The binder covers a mostly helical surface of the tellurite resistance protein TerB from Pseudomonadota, where a hydrophobic patch is bordered by charged and polar side chains.

Target sequence: MLEWLKTNAAKARETLTTEVAKFKNRTFMEAVANGCALIAAADGVIQSEEKMKMVGFINHSPELKVFSLTDVIKVFTDACAKFEFDFQIGQAEALKTISKIKGKDGEARLLVRVCIAIGGSDGNFDDKEKAACRLICVELGLNPADFEL

Starting minibinder, 67 residues: SEKEEQKEFLKRYARFARREASIFKEEKERLEAEGAEKYKEEIEDLEKRINFFRVFEMIALLVLANV

In silico complex, binder last:
């Protein structure tokens, strides 16, 4: 899985987005958004200018606000804001949200694979991103060795 | 249809994020070629920006998959 992701990042993302579509529930999608926030913050917190660029782009598209799933993007931006405020609080709150899918083995394993795919998307899965994925594994009661972490 | 319009808007958001990440990646590669140690702090800042927009692209694609 990990080696294939490093060499086939675009195909891995397409495959994982297809798998995610099978889990159309709010709790899983919130866990995904918080996992993404952990990966985004792994190398350091981005200042609010870049985050406001993303939020501003979303807010200029009012059609997105009426989608039932647009809340996932808001959950992501809110989680990133917590990291910006206090990294340890942001990390703890993200892991707490992720823990809500603990025991749902299929969803939990998919979340870890999504986070690995994001971290490896440029072909460079660094130690900080790996450490974030290990934290997610531990929170979910999963063995990081199963994911070559 | 409304779902088709929503899908098209989400595709635009994913492309926007990909474009932003690409712009920062090109700048990072340019600075690395000029002197990776000389521009270490600027390169680290660009890496954070690249990572943020990669994650934004992924979120947009995941939302699209669930429309």
């Amino acid at each position: 899985m990990l080696e294939w992701l490093k060499t086939n990042a675009a195909k891995a993302r397409e495959t994982l987005t297809t798998e995610v579509a099978k889990f159309k529930n709010r709790t899983f999608m919130e866990a995904v958004a918080n996992g993404c926030a952990l990966i985004a913050a792994a190398d350091g917190v981005i200042q609010s200018e870049e985050k406001m660029k993303m939020v501003g782009f979303i807010n200029h598209s009012p059609e997105l606000k009426v989608f039932s799933l647009t809340d996932v993007i808001k959950v992501f931006t809110d989680a990133c804001a917590k990291f910006e405020f206090d990294f340890q609080i942001g990390q703890a709150e993200a892991l707490k949200t992720i823990s809500k899918i603990k025991g749902k083995d299929g969803e939990a394993r998919l979340l870890v694979r999504v986070c690995i795919a994001i971290g490896g998307s440029d072909g460079n899965f660094d130690d900080k991103e790996k450490a974030a994925c290990r934290l997610i594994c531990v929170e979910l009661g999963l063995n990081p060795a199963d994911f070559e972490l | 249809s409304e779902k088709e319009e929503q899908k098209e808007f989400l595709k635009r958001y994913a492309r926007f994020a990909r474009r932003e990440a690409s712009i920062f990646k090109e700048e990072k590669e340019r600075l690395e070629a000029e002197g990776a140690e000389k521009y270490k702090e600027e390169i680290e800042d660009l890496e954070k920006r690249i990572n943020f927009f990669r994650v934004f692209e992924m979120i947009a694609l995941l939302v699209l998959a669930n429309v």

The binder's second helix lays F52, V55, F56 and I59 against target C36, A40, I46, M54 and F76, while its first helix runs along target K53, F57 and F67. All structures and binding outcomes here come from computation, and none has been tested by experiment. Each design is built from, and compared with, the best one so far, called the parent.

The first design combines K48->Y and M58->Q. Binder K48 lies against target D43 and G44, and M58 against target R13 and I118. The pair underperforms in silico and is dropped. No reliable bound structure emerges. Losing a positive charge beside an aspartate or a nonpolar contact with an isoleucine could each be responsible.

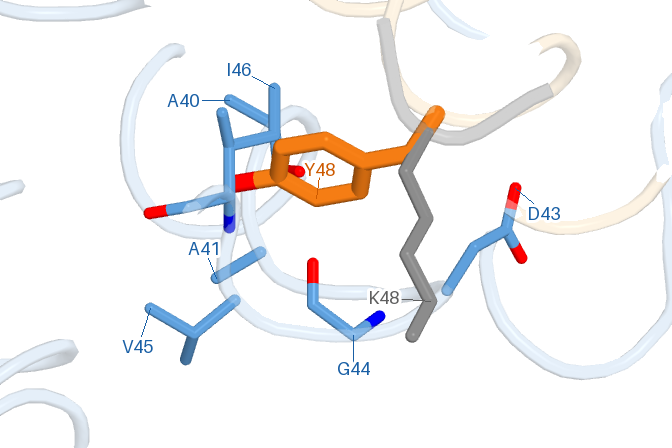
K48->Y overlaid on the parent's pose, with the old side chain gray, the new one orange and target residues, including D43 and G44, blue. Dashes in these pictures mark polar contacts in a single prediction; a bond that most other predictions lack is treated as absent in the text.

E8->R and I59->F come next. Binder E8 has no consistent target contact, while I59 touches target C36 and F76. This design is expected to be a far stronger binder and becomes the parent. R8 stays free of the target, but F59 keeps the old contacts and adds target V32, A33, V72 and I73. The ring probably fills this hydrophobic pocket more completely, although the two edits are not tested separately.

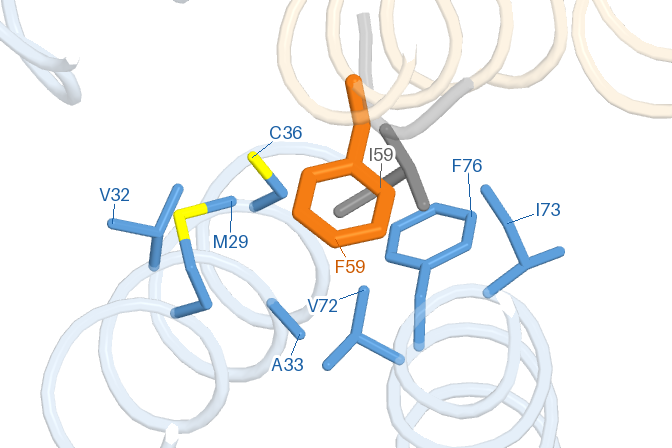
I59->F among target V32, A33, C36, V72, I73 and F76.

V55->R and F56->V change adjacent binder residues: V55 sits against target C36, A40, F76 and I118, and F56 against target M54, I73 and F76. Together they are predicted to be very damaging, so the parent stands. The variant cannot be placed with confidence. Arginine would bring a long, charged side chain into a nonpolar site, and valine may leave space where the ring was.

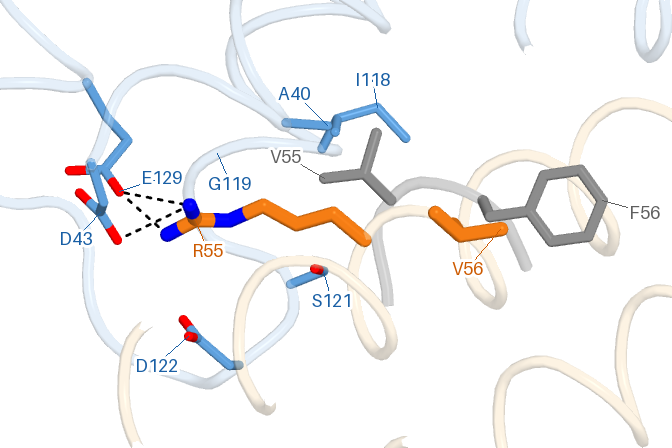
V55->R and F56->V, with target A40, D43, I118, D122 and E129.

F59->E alone replaces the binder ring surrounded by target V32, A33, C36, V72, I73 and F76. It is predicted to weaken binding greatly, and F59 stays. The complex is too uncertain to assign new contacts, but burying a carboxylate with no positive partner, while giving up the ring's packing, is a likely cause.

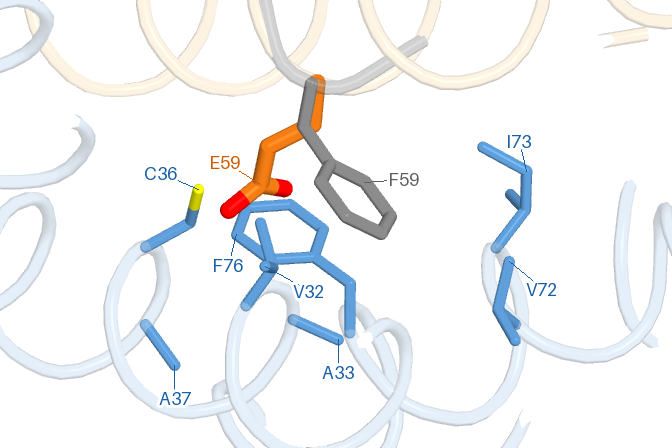
F59->E overlaid on the parent's pose, among target V32, C36, I73 and F76.

The next design carries F24->L and F53->W. Both binder phenylalanines touch target E50, and F53 also meets target M54. It outperforms the parent in silico, and both edits are kept. L24 only grazes target E50, whereas W53 hydrogen-bonds to it and rests against target E50, K53 and M54. Tryptophan may suit this mixed surface by offering both a broad ring and an NH donor, though the leucine's share is unknown. Binder D45 and R49 also gain contacts with target Q47.

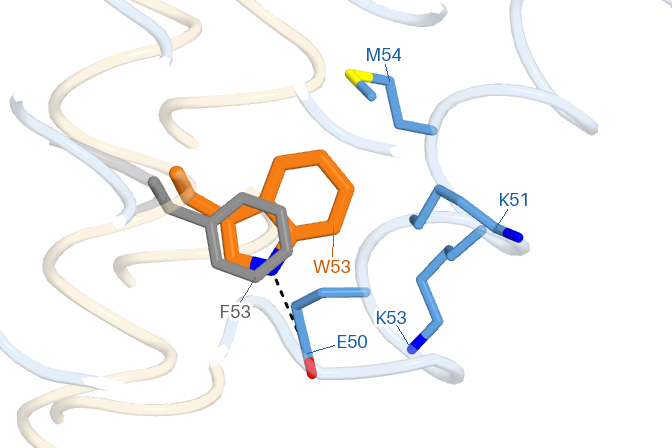
F53->W beside target E50, K53 and M54.

Q6->E alters a binder residue that just brushes target L69, and W53->L replaces the indole lying on target E50, K53 and M54. The result is expected to be a much weaker binder and is set aside. It has no dependable pose. Leucine cannot donate the hydrogen bond to target E50 and covers less surface, but the new charge at binder position 6 may also matter.

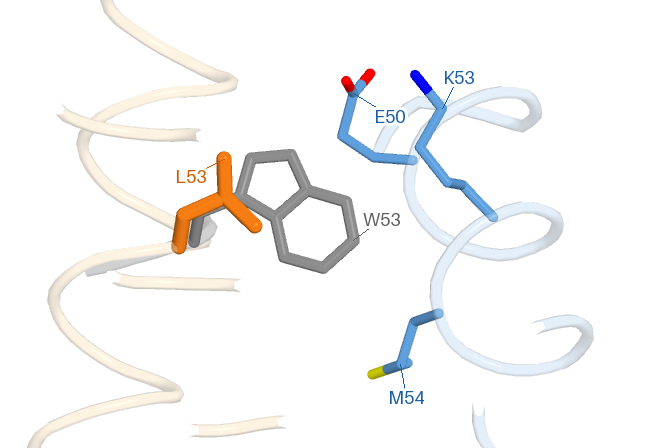
W53->L overlaid on the parent's pose, with target E50, K53 and M54.

Y13->R is paired with F56->V. Binder Y13 contacts target F57, I58 and I73, and F56 contacts target M54, I73 and F76. This design underperforms badly in silico, leaving the parent in place. Its bound arrangement is unresolved. Removing an aromatic ring from each helix plausibly strips away hydrophobic packing, though neither edit can be blamed alone.

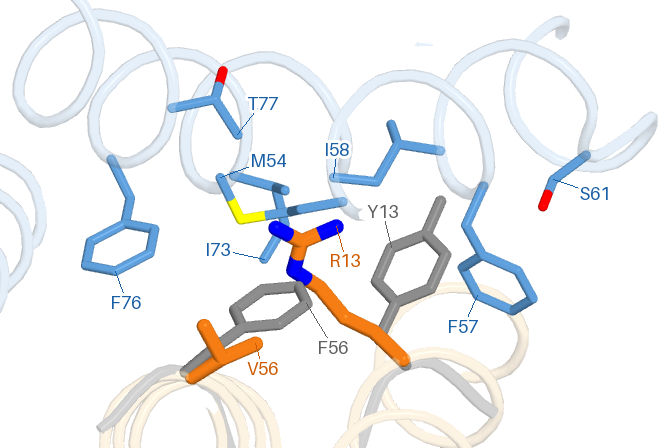
Y13->R and F56->V overlaid on the parent's pose, near target M54, F57, I73 and F76.

In the design with E5->L and V55->F, the original glutamate has no lasting target contact, while the valine meets target C36, A40, F76 and I118. The edits are predicted to weaken binding sharply and are discarded. L5 makes no lasting contact either. F55 lies on target I39, A40, I118 and G119, having left C36 and F76, which suggests that the ring is too large for the valine's niche.

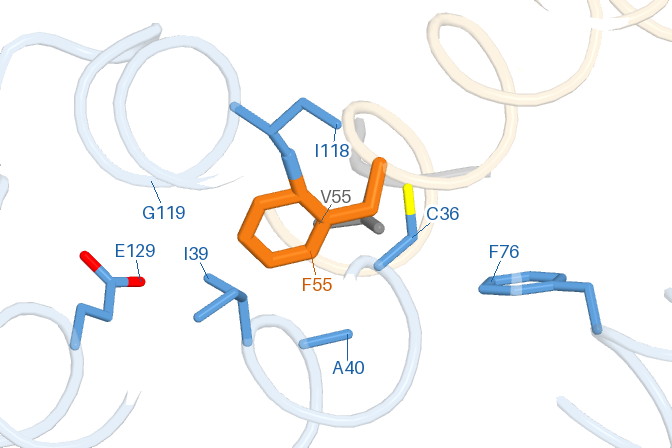
V55->F among target C36, I39, A40, F76 and I118.

Q6->Y and A65->M affect opposite ends of the binder chain, where Q6 lightly touches target L69 and A65 rests on target T17. They are predicted to be tolerated, with essentially no change, and the parent is retained. Y6 contacts target F67, L69 and T70 and hydrogen-bonds to the L69 backbone, while M65 finds no steady partner. A gain and a loss may cancel, or both may matter little.

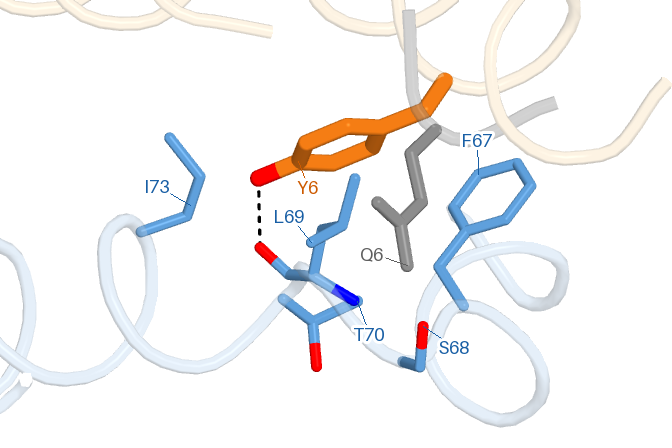
Q6->Y beside target F67, L69 and T70.

R12->V and F59->Y follow. Binder R12 skims target F57 and S61, and F59 occupies the pocket around target C36, V72 and F76. The combination is predicted to be severely damaging and is not kept. No trustworthy pose results. The tyrosine hydroxyl may be costly to bury in so nonpolar a pocket, although loss of the arginine could contribute.

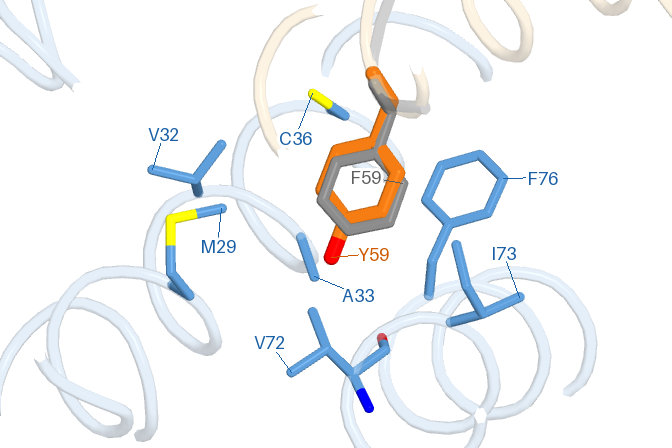
F59->Y overlaid on the parent's pose, among target A33, C36, V72 and F76.

E20->L and R54->F exchange charged binder residues for hydrophobic ones. E20 forms a salt bridge with target K53. R54 hydrogen-bonds to target S121 and the I118 backbone, touches D122 and pairs with E129. Predicted binding weakens greatly, so both charges stay. The new contacts are uncertain, but neither replacement can make those polar interactions, which probably explains the loss.

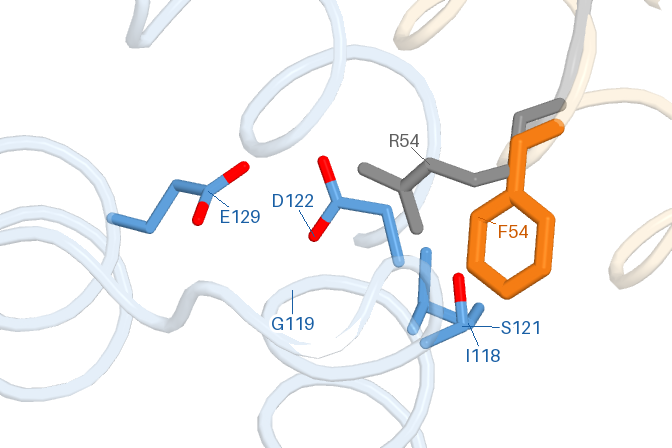
R54->F overlaid on the parent's pose, near target I118, S121, D122 and E129.

A65->L enlarges the binder residue resting on target T17. This single edit is predicted to be advantageous and passes into the parent. L65 still touches T17, perhaps covering it more fully. Elsewhere, binder Y13 gains a hydrogen bond to target E63, and binder N66 a backbone hydrogen bond with target K24, while some packing is lost. The contacts do not clearly explain the gain.

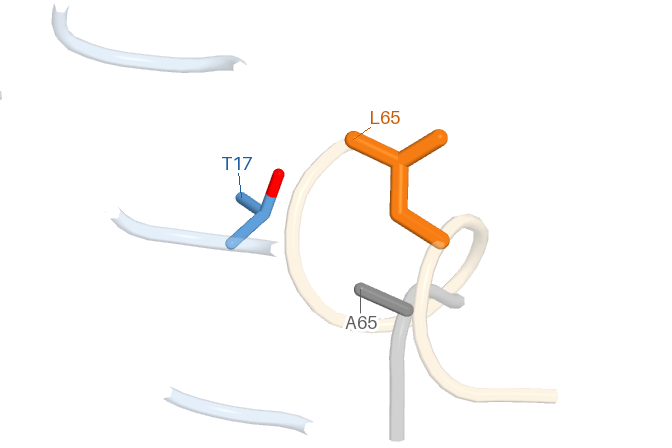
A65->L next to target T17.

F16->V and E20->Y both fall on the binder's first helix, where F16 lies against target F57 and E20 pairs with target K53. A far weaker binder is expected, and neither edit is adopted. With no credible pose to inspect, the likely costs are the lost ring-to-ring contact, the lost salt bridge, or both.

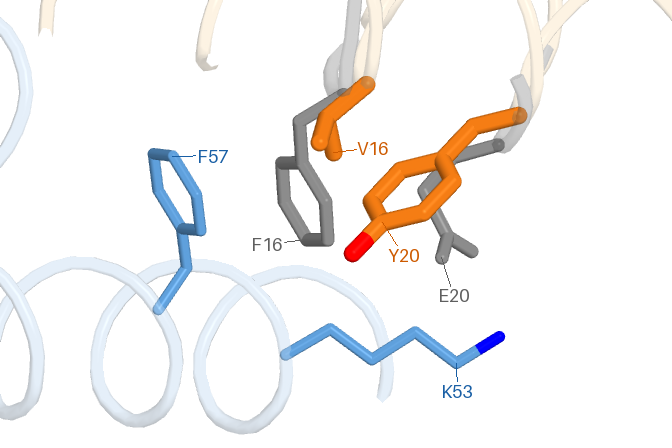
F16->V and E20->Y overlaid on the parent's pose, with target K53 and F57.

R12->D and F52->E introduce acidic side chains. In the parent, R12 forms a salt bridge with target E63, and F52 contacts target I46, E50, M54 and C80. The design underperforms by a wide margin in silico and is dropped. Its placement is unreliable. Each new carboxylate would face a target glutamate, so repulsion may compound the loss of the salt bridge and the ring.

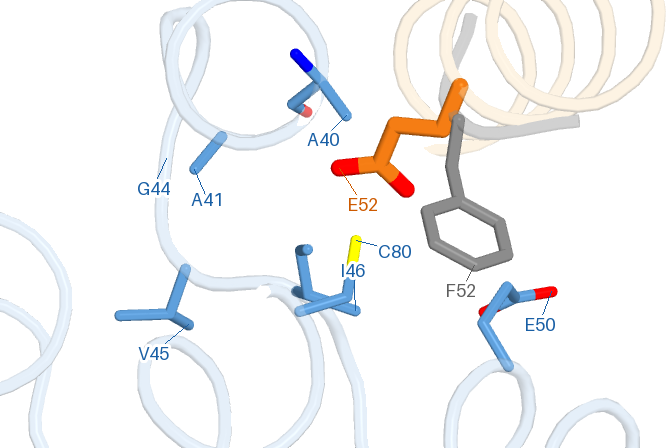
F52->E overlaid on the parent's pose, near target I46, E50 and C80.

F56->Y and L62->F modify the binder's second helix, where F56 now touches target I73 and F76, and L62 touches target T17. The pair is predicted to be strongly damaging, and the parent is unchanged. Y56 lies on target M54 and F76 and hydrogen-bonds to T77, while F62 moves to target V114. Binder Y13 loses target S61 and E63, so the bulkier residues may shift how the binder sits, at a cost the new hydrogen bond does not repay.

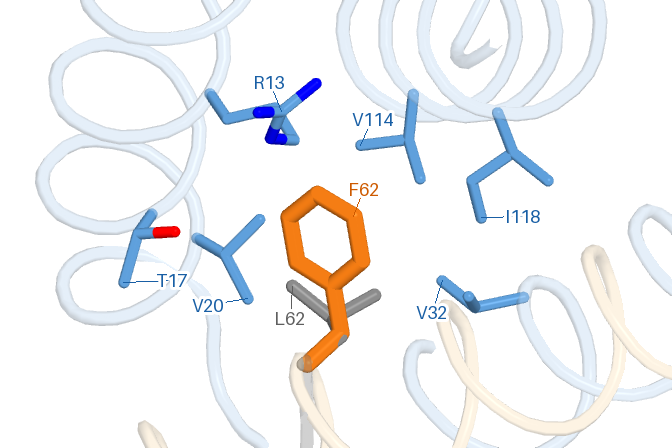
L62->F with target T17, V20, V114 and I118.

Y13->M is combined with V63->L. Binder Y13 contacts target F57, S61, L64 and I73 and hydrogen-bonds to E63, while binder V63 touches target L69 and V72. The edits are predicted to strengthen binding, and both carry forward. M13 touches only target F57, and L63 meets target L69 and I73. Binder F9 gains target F57 and S61, and binder Q6 gains a hydrogen bond to the target S68 backbone. A flexible methionine may let the first helix settle more favorably.

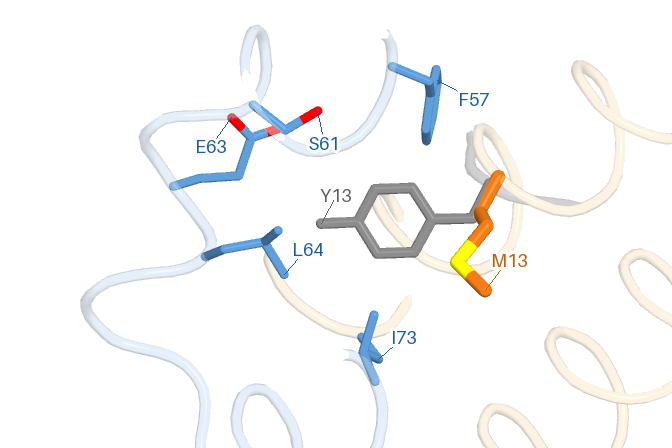
Y13->M beside target F57, S61, E63 and L64.

M13->Y puts tyrosine back in place of the methionine touching target F57, leaving binder L63 as it is. The design underperforms markedly in silico, so M13 remains. Y13 contacts target F57 and I58, but binder Q6 loses its hydrogen bonds to the backbone of target S68 and L69. This isolates a preference for methionine when L63 is present, possibly because the rigid ring holds the start of the helix away from the target.

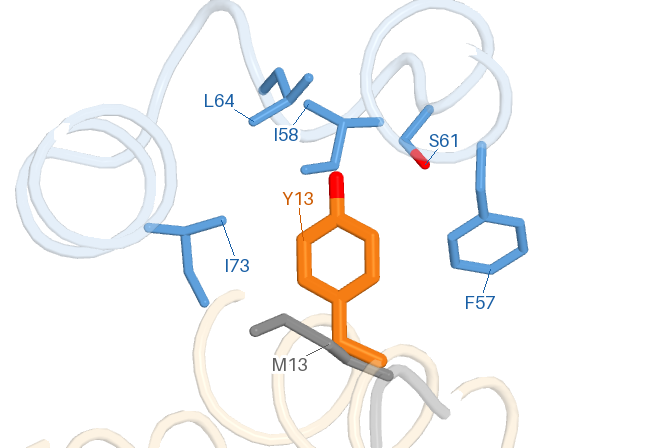
M13->Y near target F57, I58 and S61.

Another design joins F16->Y with R49->L. Binder F16 rests on target K53 and F57, while R49 touches target Q47 and forms salt bridges with target E49 and E50. It is expected to be a much weaker binder and is set aside. No convincing complex is obtained. Leucine cannot pair with the acidic patch, a plausible cause, though the added hydroxyl at binder position 16 cannot be excluded.

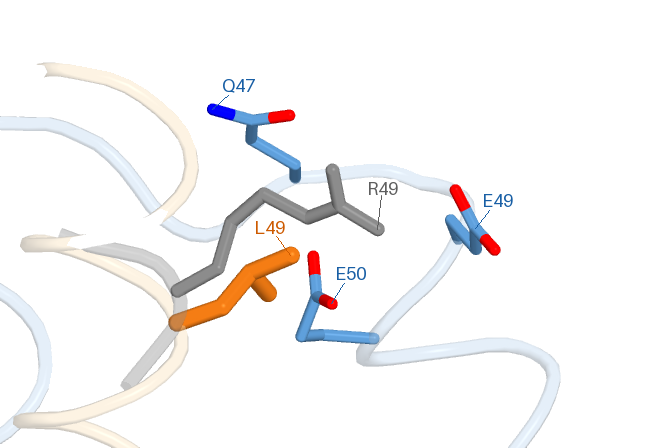
R49->L overlaid on the parent's pose, with target Q47, E49 and E50.

L10->F changes a binder residue in only light contact with target L69 and I73. The edit is predicted to weaken binding, and leucine is kept. F10 packs more fully against both, yet binder Q6 loses its hydrogen bonds to target S68 and the L69 backbone. As at position 13, a ring seems to add local contact at the expense of a neighbor.

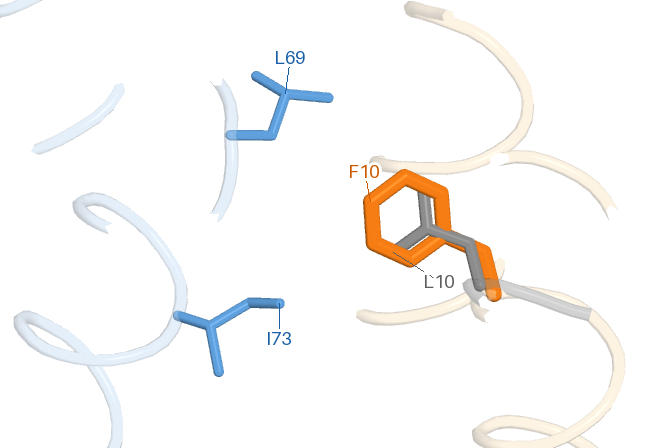
L10->F beside target L69 and I73.

The best design overall carries E8->R, Y13->M, F24->L, F53->W, I59->F, V63->L and A65->L. Its interface is modelled with confidence, and it is expected to be a far stronger binder than the start.

Final sequence: SEKEEQKRFLKRMARFARREASILKEEKERLEAEGAEKYKEEIEDLEKRINFWRVFEMFALLLLLNV

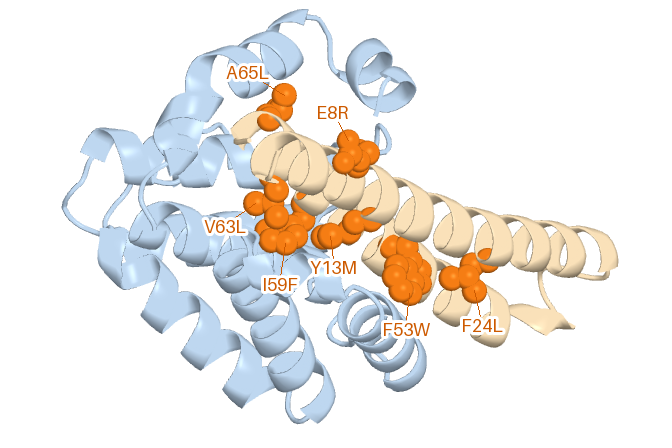
The whole final complex, with the target pale blue, the binder pale orange and the side chains that differ from the start as orange spheres.

Against this target, the predictions favor a closely fitted hydrophobic face on the binder's second helix. Position 59 does best with phenylalanine, in the pocket formed by target A33, C36, V72, I73 and F76, and position 55 with a compact valine beside target A40 and I118. Binder F52, W53 and F56 surround target M54, and leucine is preferred to alanine at binder position 65. On the first helix, binder F9, M13 and F16 cover target F57, while binder Q6 hydrogen-bonds to target S68 and L69.

Around that core, the favored designs keep complementary charges: binder R49 against target E49 and E50, binder R54 against target D122 and E129, binder E20 against target K53, and binder R12 against target E63. Single edits argue against glutamate at binder position 59, phenylalanine at 10 and, alongside L63, tyrosine at 13. With less certainty, paired edits argue against bulk or charge at 55, smaller residues in place of the interface rings, hydroxyls added to the contacting phenylalanines, and removal of the salt bridges.